# Questions for a Three-Helix Grip: Redesigning a Minibinder Against an SRPBCC Domain

Which part of the target does the binder cover? The target is an SRPBCC domain-containing protein from Actinomycetes, and the sequence shown may be one domain of it. The covered surface is built mainly from the faces of neighboring strands, flanked by a helix rich in arginine and a few loop residues. It mixes positive charge with small polar side chains and some greasy patches.

Everything below, structures and verdicts alike, comes from a model's computed picture of the interface; nothing was measured at the bench.

Target sequence: MAGVREAGLSRDVGWEIGVSKTLPYQVEEVWQVVSGDPAVWLGEGTRLPDRAGASWTAGDGTRGEVRSRRDHDRIRLTWRPPAWTHDSTVQVAMRATPTGTTVRFHQERLASSAERSAQRTHWQSVMAALEAALARSREEGA

Starting binder, a 65-residue minibinder: MIQEFLDFVAGSNDSQFFDAAAFAREFDPDGKLYRELIKRLKERMKTAKNASLFEDIIDLLESQR

Backbone model:
């Protein structure tokens, strides 16, 4: 092959994957779900502190550390399910557009192309769950 | 136009994803170039240093259709 690397491999960050979609919701609506209902994207039973350096956990045993947070913009954290022997880094980020908000889940330091493929499927499912949660939030009003 | 956008993506890393998305919206706001843009992105991706970023932009554009 003329190319040096497979898609998704970076020498700096290992295997990586991004999943994004522009959703017809305001940044504030997206942020309220991502930050206020972290189970939507990190799984049932998630406790997600708002402070960089704090540990976070989910009900399935996935855990990590919050790396950074910028309100209405992004949360970056380490992500390691109990079956893995390595950490990874996940970032959810958002940016306003004329038609809504582009949301992106990005994960790096994955161990293989197979793990990358599995994580693409995972974050695609999470994006769908986020859309469903946003629709429910809007219907409930406040 | 398209060539400038392709060069921008080719010279970018993951941290510039939102800038690349904005660039695409600014030069093709009506989506009139969608099919050509996707074709050109896929062609350029085959030899790109940052193929992952190309995939992410293609996926975003396809998801908006």
């Amino acid at each position: 092959m003329a190319g040096v690397r497979e898609a998704g491999l970076s020498r700096d960050v290992g295997w990586e994957i991004g999943v994004s979609k522009t959703l017809p919701y305001q940044v504030e609506e997206v942020w309220q779900v991502v930050s206020g209902d972290p189970a939507v994207w990190l799984g049932e039973g998630t406790r997600l502190p708002d402070r960089a350096g704090a540990s976070w956990t989910a009900g399935d045993g996935t855990r990590g550390e919050v790396r950074s947070r910028r309100d209405h913009d992004r949360i970056r954290l380490t992500w390691r399910p109990p079956a893995w022997t390595h950490d990874s880094t996940v970032q959810v980020a958002m940016r306003a557009t004329p038609t809504g908000t582009t949301v992106r889940f990005h994960q790096e330091r994955l161990a293989s192309s197979a793990e990358r493929s599995a994580q693409r499927t995972h974050w695609q499912s999470v994006m769908a769950a986020l859309e469903a949660a946003l629709a429910r939030s809007r219907e409930e009003g406040a | 136009m398209i060539q400038e956008f392709l060069d921008f993506v080719a010279g970018s890393n993951d941290s510039q994803f939102f800038d690349a998305a904005a660039f695409a919206r600014e030069f093709d706001p009506d989506g009139k170039l969608y099919r050509e843009l996707i074709k050109r992105l896929k062609e350029r991706m085959k030899t790109a240093k940052n193929a992952s970023l190309f995939e992410d932009i293609i996926d975003l554009l396809e998801s908006q259709r």

How does the starting binder sit there? Binder helix 4 brings acids to the target's arginines: Asp56 pairs with target Arg104, Glu55 with target Arg116 and Arg120, and Asp59 with target Arg120. Binder Leu60 packs on target Ser20, Lys21 and Thr102. From binder helix 2, Phe17 rests on target Ser20 and Arg104, while Phe18 covers target Ala93, Met94, Arg95 and Thr102. Binder Asp14, in a loop, hydrogen-bonds to target His106 but lies near target Glu16, which is also negative. Each design below changes the current lead, meaning the best version so far.

## 1. D56N/L60M

Does D56N/L60M, a pair of mutations on binder helix 4, do anything to binding at all?

Result: Yes, it is predicted to weaken it, and the lead stays as it was. Asp56 had paired with target Arg104 and packed on target Gly18, while Leu60 covered target Ser20, Lys21 and Thr102. The model does not settle on a placement for either new side chain. Asparagine is neutral, so losing the attraction to Arg104 is a likely factor, but the pair cannot be separated.

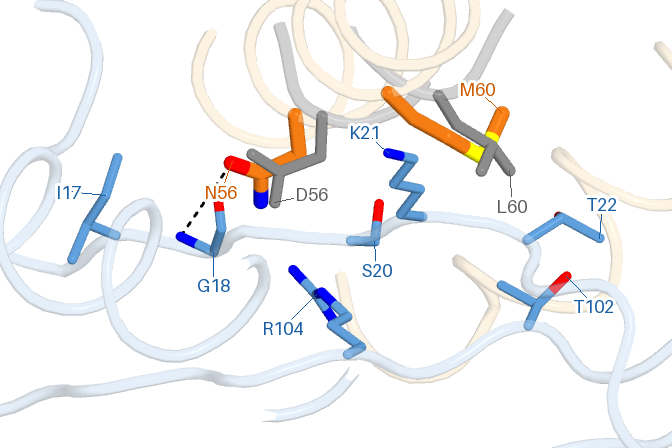
Close-up of D56N and L60M near target Gly18, Ser20, Lys21 and Arg104, with the old side chains gray, the new ones orange and the target's residues blue. Here and below, any dashes link polar atoms that lie close in one sampled model; a bond that most other predictions lack is treated as absent in the text.

## 2. F17L/D56P

Is F17L/D56P, one mutation on binder helix 2 and one on helix 4, tolerated without loss of affinity?

Result: No, affinity is predicted to drop sharply, and the lead is unchanged. Phe17 had packed on target Ser20 and Arg104, and Asp56 had held its salt bridge to Arg104. Neither replacement gets a reliable position. Proline has no charge and fits poorly within a helix, which probably hurts; how much the smaller Leu17 adds is unknown.

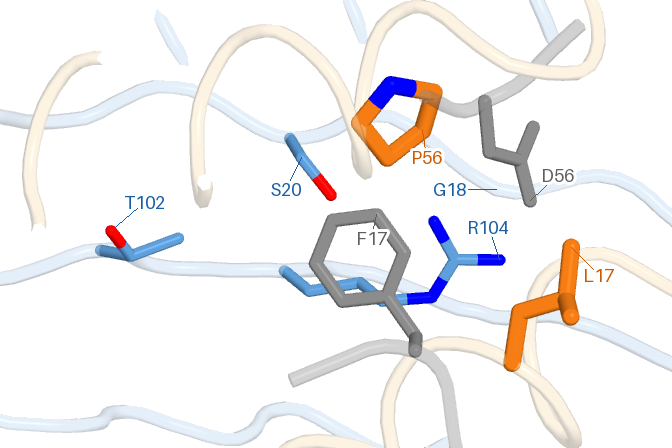
Close-up of F17L and D56P near target Gly18, Ser20, Thr102 and Arg104.

## 3. D56E

Would D56E, which lengthens an acid on binder helix 4, strengthen how the binder grips the target?

Result: Yes, it is predicted to strengthen binding by a large margin, and Glu56 joins the current lead. Asp56 already packed on target Gly18 and paired with target Arg104. Glu56 keeps both contacts and also packs along Arg104, although binder Leu60 loses its contact with target Ser20. The likely reason is that glutamate keeps the negative charge while its longer chain covers more of the arginine.

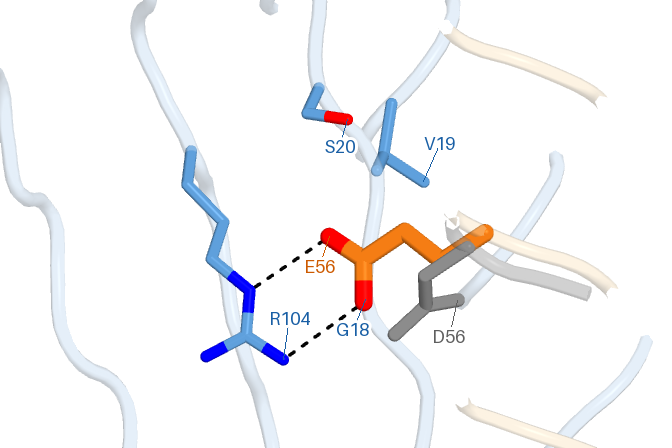
Close-up of D56E near target Gly18, Val19, Ser20 and Arg104.

## 4. E56Q

Does E56Q, which swaps the new acid for its neutral look-alike, do anything to binding at all?

Result: Yes, it is predicted to weaken it severely, so Glu56 stays. Gln56 still packs on target Gly18 and hydrogen-bonds to target Arg104, but the salt bridge and the packing on Arg104 are gone. Leu60 regains target Ser20, which does not make up the difference. Glutamine is nearly the same size as glutamate, so the missing charge is the most natural explanation.

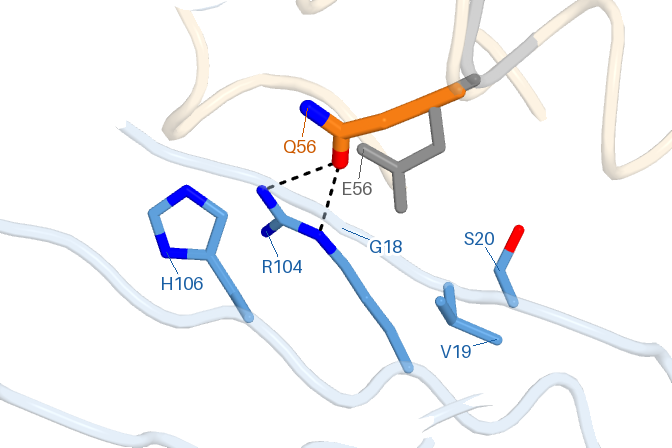
Close-up of E56Q near target Gly18, Val19, Ser20, Arg104 and His106.

## 5. F17E/Q64E

Is F17E/Q64E, which puts acids on binder helices 2 and 4, tolerated without loss of affinity?

Result: No, a large loss of affinity is predicted, and the lead is kept. In the lead, Phe17 packs on target Ser20, Thr102 and Arg104, while Gln64 only grazes target Thr22. Neither glutamate is placed with confidence. Giving up a broad aromatic ring at position 17 probably costs more than a charge near Arg104 returns, though Q64E may share the blame.

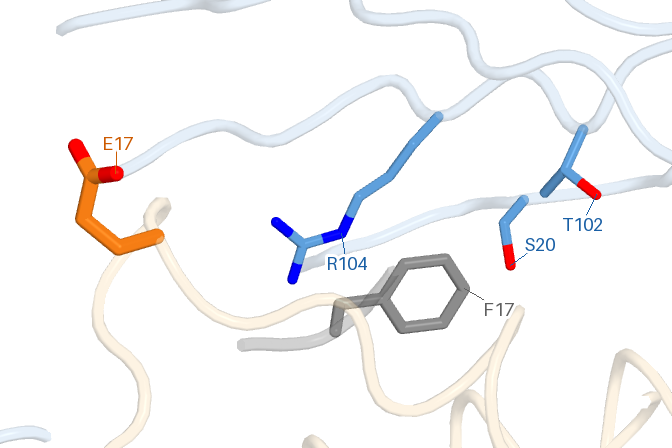
Close-up of F17E, laid onto the earlier design's pose, near target Ser20, Thr102 and Arg104.

## 6. A48Q/D59E

Would A48Q/D59E, a loop mutation plus a longer acid on binder helix 4, strengthen how the binder grips the target?

Result: No, it is predicted to weaken the grip greatly, and the lead holds. Ala48 had made only slight contact with target Arg5, while Asp59 formed a salt bridge with target Arg120. The modelled positions of both new side chains are too uncertain to read. Glutamate keeps the charge at position 59, so charge alone does not explain the loss, and the contacts do not say which mutation is responsible.

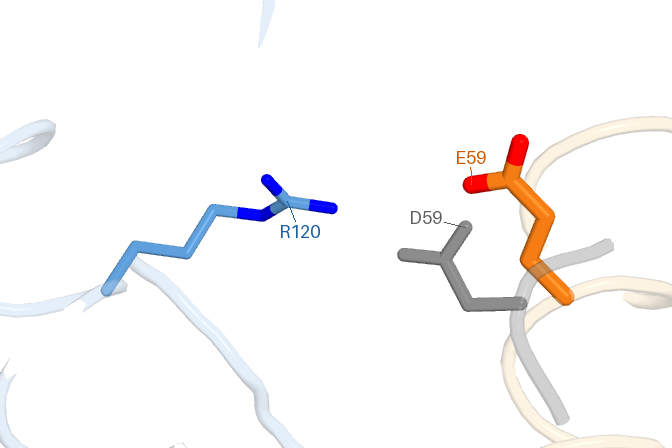
Close-up of D59E, laid onto the earlier design's pose, near target Arg120.

## 7. F17M/S63T

Does F17M/S63T, with mutations on binder helices 2 and 4, do anything to binding at all?

Result: Yes, it is predicted to weaken it, and the lead remains. Met17 still packs on target Ser20 and Arg104 but loses the Thr102 contact that Phe17 had. Elsewhere there are gains: Thr63 packs on target Lys21, binder Ser52 hydrogen-bonds to target Arg116, and Leu60 reaches target Ser20. These do not rescue the design. The loss of the aromatic ring may be why, but S63T was not tested apart from it.

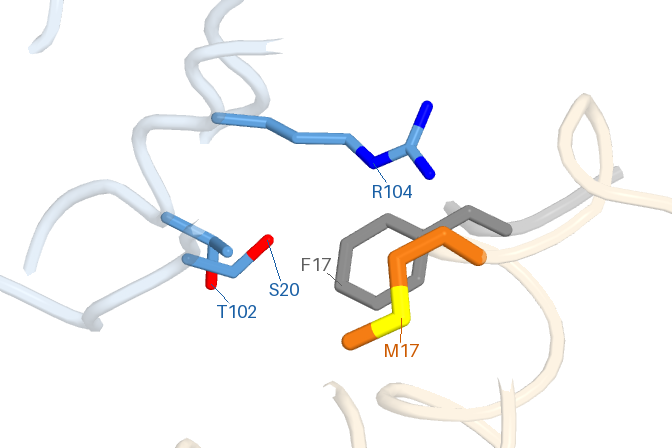
Close-up of F17M near target Ser20, Thr102 and Arg104.

## 8. D14S/E56D

Is D14S/E56D, which alters a binder loop and shortens the helix 4 acid again, tolerated without loss of affinity?

Result: No, affinity is predicted to fall far, and the lead is not replaced. Asp14 had paired with target Arg104 and touched target His106, despite sitting near the like charge of target Glu16. Ser14 instead hydrogen-bonds to Glu16. Asp56 keeps target Gly18 and the salt bridge to Arg104 but loses the packing along Arg104. New contacts from Ala51 to target Ala7 and from Leu60 to target Ser20 do not compensate. The shorter acid is a plausible cause, since D56E alone brought a large predicted gain.

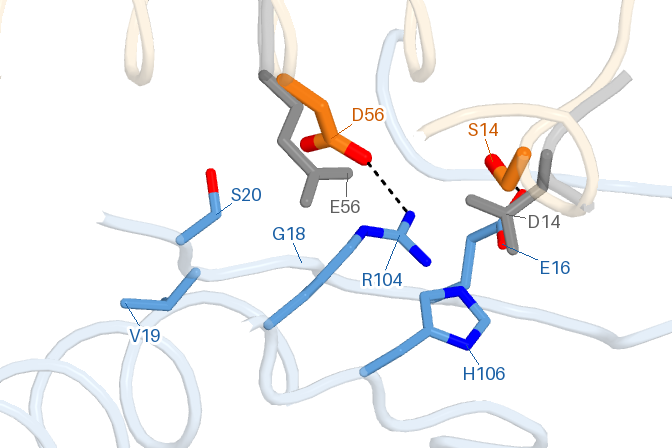
Close-up of D14S and E56D near target Glu16, Gly18, Arg104 and His106.

## 9. D14S/D19E

Would D14S/D19E, a loop mutation plus a longer acid on binder helix 2, strengthen how the binder grips the target?

Result: Yes, it is predicted to strengthen binding, and both mutations enter the current lead. Ser14 hydrogen-bonds to target Glu16, bonds to target Arg104 through its own backbone, and still packs on target His106. Glu19 loses the salt bridge that Asp19 had with target Arg95, while Ser52 gains a hydrogen bond to target Arg116. Removing a negative charge from beside Glu16 is a reasonable explanation, though D14S was never tried alone.

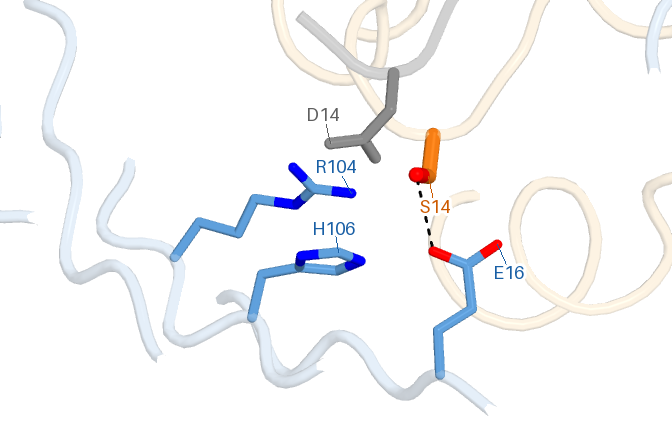
Close-up of D14S near target Glu16, Arg104 and His106.

## 10. A10V/N50L

Does A10V/N50L, one mutation on binder helix 1 and one in a loop, do anything to binding at all?

Result: Yes, it is predicted to weaken it severely, and neither mutation is kept. Ala10 and Asn50 had no lasting contact with the target, and their replacements are not placed reliably. Both new side chains are greasier, but the contacts do not explain so large a loss.

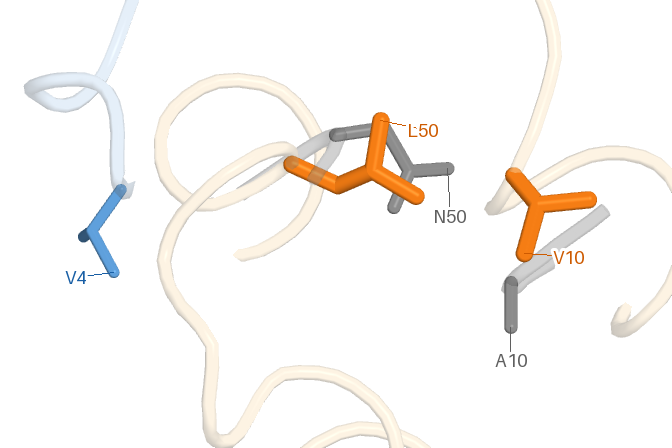
Close-up of A10V and N50L, with target Val4 drawn.

## 11. K49S

Is K49S, in the loop before binder helix 4, tolerated without loss of affinity?

Result: Yes, it is tolerated, with predicted affinity about unchanged, and the lead keeps Lys49. Lysine and serine alike make only marginal contact with target Arg5. With so little touching the target before or after, a neutral outcome is unsurprising.

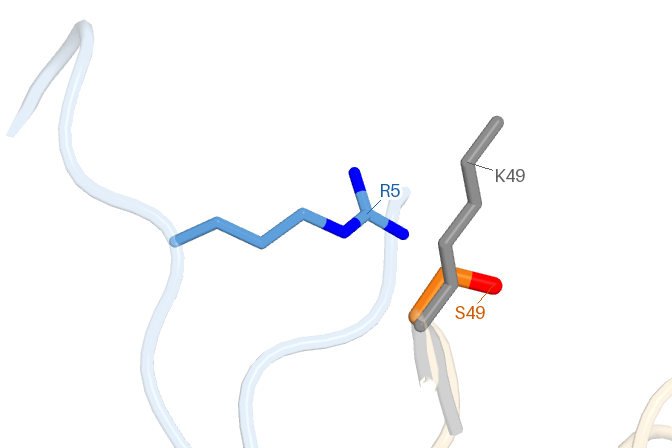
Close-up of K49S near target Arg5.

## 12. F17I

Would F17I, on binder helix 2, strengthen how the binder grips the target?

Result: No, it is predicted to weaken the grip greatly, and Phe17 stays. Ile17 packs only on target Arg104, losing target Ser20 and Thr102. Neighboring Phe18 also loses Arg104, while Leu60 picks up Thr102. Isoleucine is greasy but smaller and not aromatic, so it probably cannot cover the same area. Here the mutation stands alone, so the loss belongs to position 17.

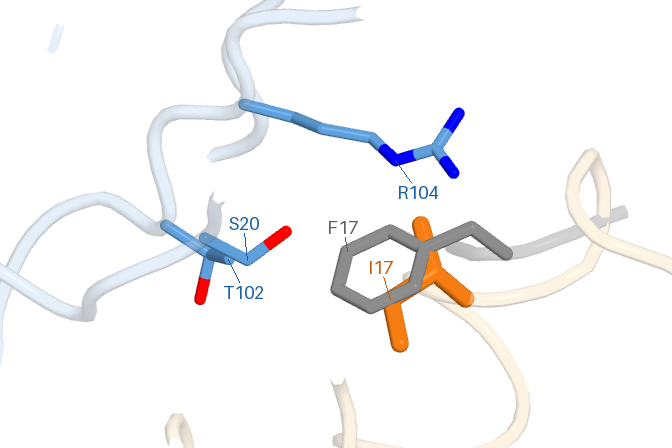
Close-up of F17I near target Ser20, Thr102 and Arg104.

## 13. Q3E/G11R

Does Q3E/G11R, both on binder helix 1, do anything to binding at all?

Result: Yes, it is predicted to strengthen it, and both mutations join the current lead. Yet neither position has a lasting contact with the target before or after. The gain is therefore unexplained by the interface, and nothing shows which mutation supplies it.

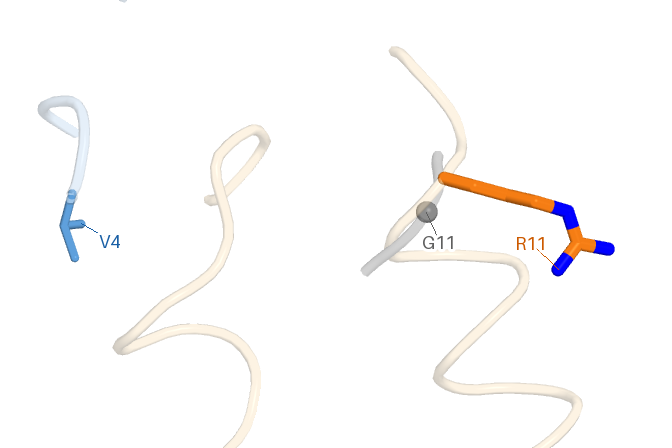
Close-up of G11R, with target Val4 drawn.

## 14. R25K/A51S

Is R25K/A51S, with mutations on binder helices 2 and 4, tolerated without loss of affinity?

Result: No, some affinity is predicted to be lost, and the lead is kept. Arg25 had packed on target Thr97 and Ala51 on target Ala7; both contacts disappear. Lysine keeps arginine's positive charge, so the lost packing is a likelier reason than charge, but the two sites cannot be ranked.

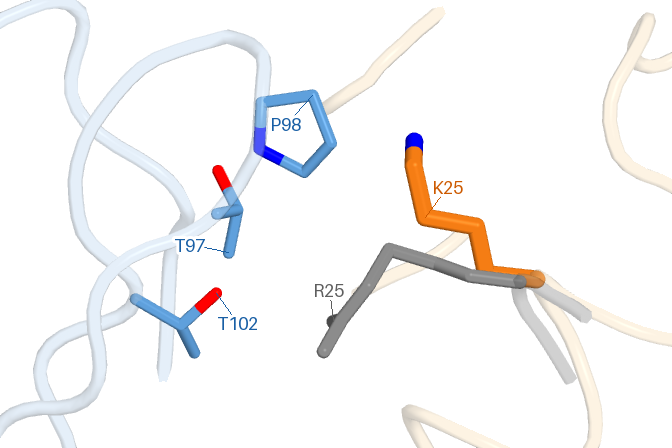
Close-up of R25K near target Thr97, Pro98 and Thr102.

## 15. K32P/Q64A

Would K32P/Q64A, a loop mutation plus a trimmed side chain on binder helix 4, strengthen how the binder grips the target?

Result: No, it is predicted to weaken the grip, and the lead does not change. Lys32 had no lasting target contact, and neither does Pro32. Ala64 gives up the faint touch Gln64 had on target Thr22, while Ser14 gains a hydrogen bond to target Arg104. Such small changes do not account for the loss.

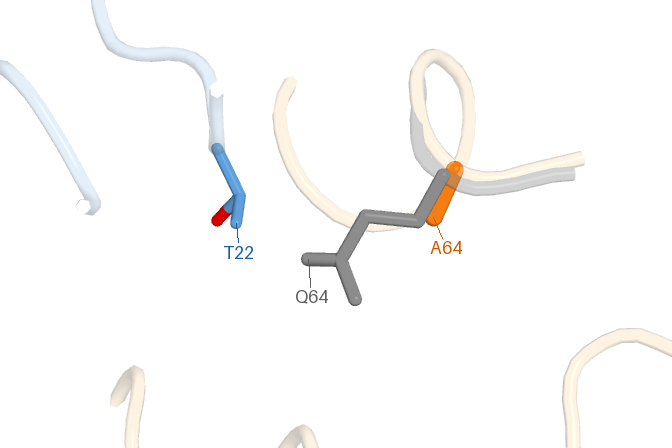
Close-up of Q64A near target Thr22.

## 16. S63D

Does S63D, on binder helix 4, do anything to binding at all?

Result: Yes, it is predicted to weaken it, so Ser63 stays. On contacts alone it looks promising: Asp63 packs on target Lys21, where Ser63 made only passing contact, Glu56 gains a hydrogen bond to target Ser20, and Leu60 reaches Ser20 too. The contacts do not explain the result, a reminder that more of them need not mean a better prediction.

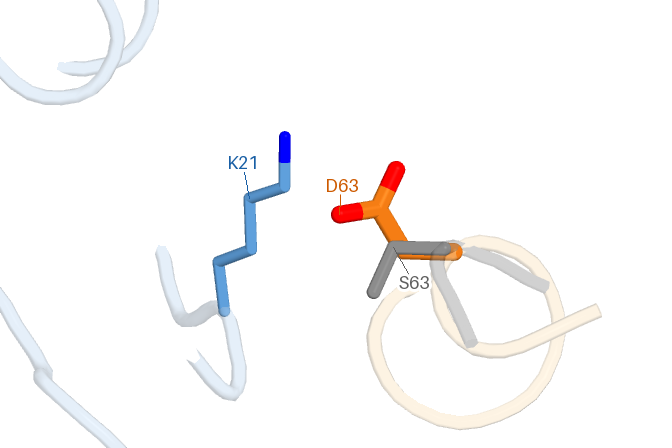
Close-up of S63D near target Lys21.

## 17. A48G

Is A48G, in the loop before binder helix 4, tolerated without loss of affinity?

Result: No, affinity is predicted to drop, and Ala48 is retained. Ala48 had no lasting contact in the lead, and Gly48 merely skims target Arg5. Glycine makes a chain more flexible, which may loosen this loop, but the contacts cannot confirm that.

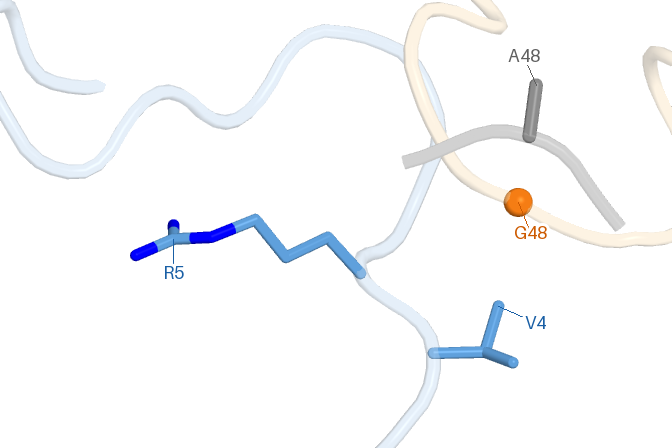
Close-up of A48G near target Val4 and Arg5.

## Which design comes out best?

The best design is the lead after Q3E/G11R, carrying Q3E, G11R, D14S, D19E and D56E. It is predicted to be far better than the starting binder, with a confidently modelled interface.

Final binder: MIEEFLDFVARSNSSQFFEAAAFAREFDPDGKLYRELIKRLKERMKTAKNASLFEEIIDLLESQR

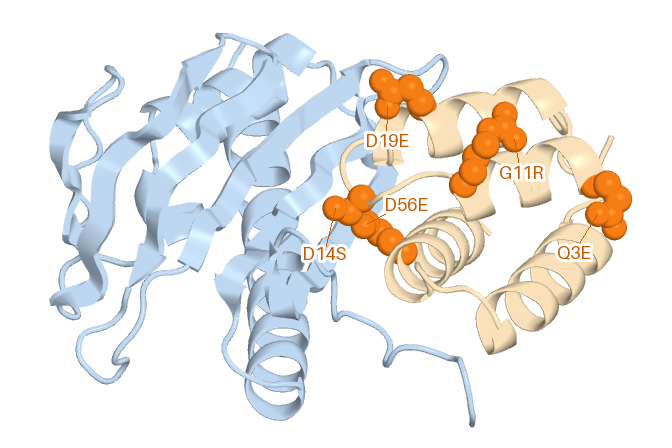
The whole final complex, with the target pale blue, the binder pale orange and the side chains that differ from the start shown as orange spheres.

## What does this target want from a binder?

Above all, the predictions favor a long acid facing target Arg104. At binder position 56, glutamate beats aspartate and glutamine in single-mutation comparisons, so both charge and length appear to matter. Nearby acids at 55 and 59 pair with target Arg116 and Arg120; the one change tried at 59, to glutamate, came in a design that lost badly, so aspartate is the safer choice there.

Next comes an aromatic side chain at position 17, lying over target Ser20, Thr102 and Arg104. Isoleucine alone is predicted to cost a great deal, and leucine, methionine and glutamate all appear in weaker designs, though each with a partner mutation. Phe18 covers the neighboring patch around target Ala93, Met94 and Arg95, but was never varied.

Near target Glu16, a small polar residue such as Ser14 looks preferable to another acid, with the caution that its gain came alongside D19E. Arg25 and Ala51 seem worth keeping for their packing, although they were changed only together.

What is best avoided? Neutralizing or shortening the acid at 56, shrinking the ring at 17, and assuming that positions with little contact are free to change. Position 49 tolerates serine, but glycine at 48 and aspartate at 63 are each predicted to hurt. The gain from Q3E/G11R carries the same message: the contacts with the target are only part of what shapes these predictions.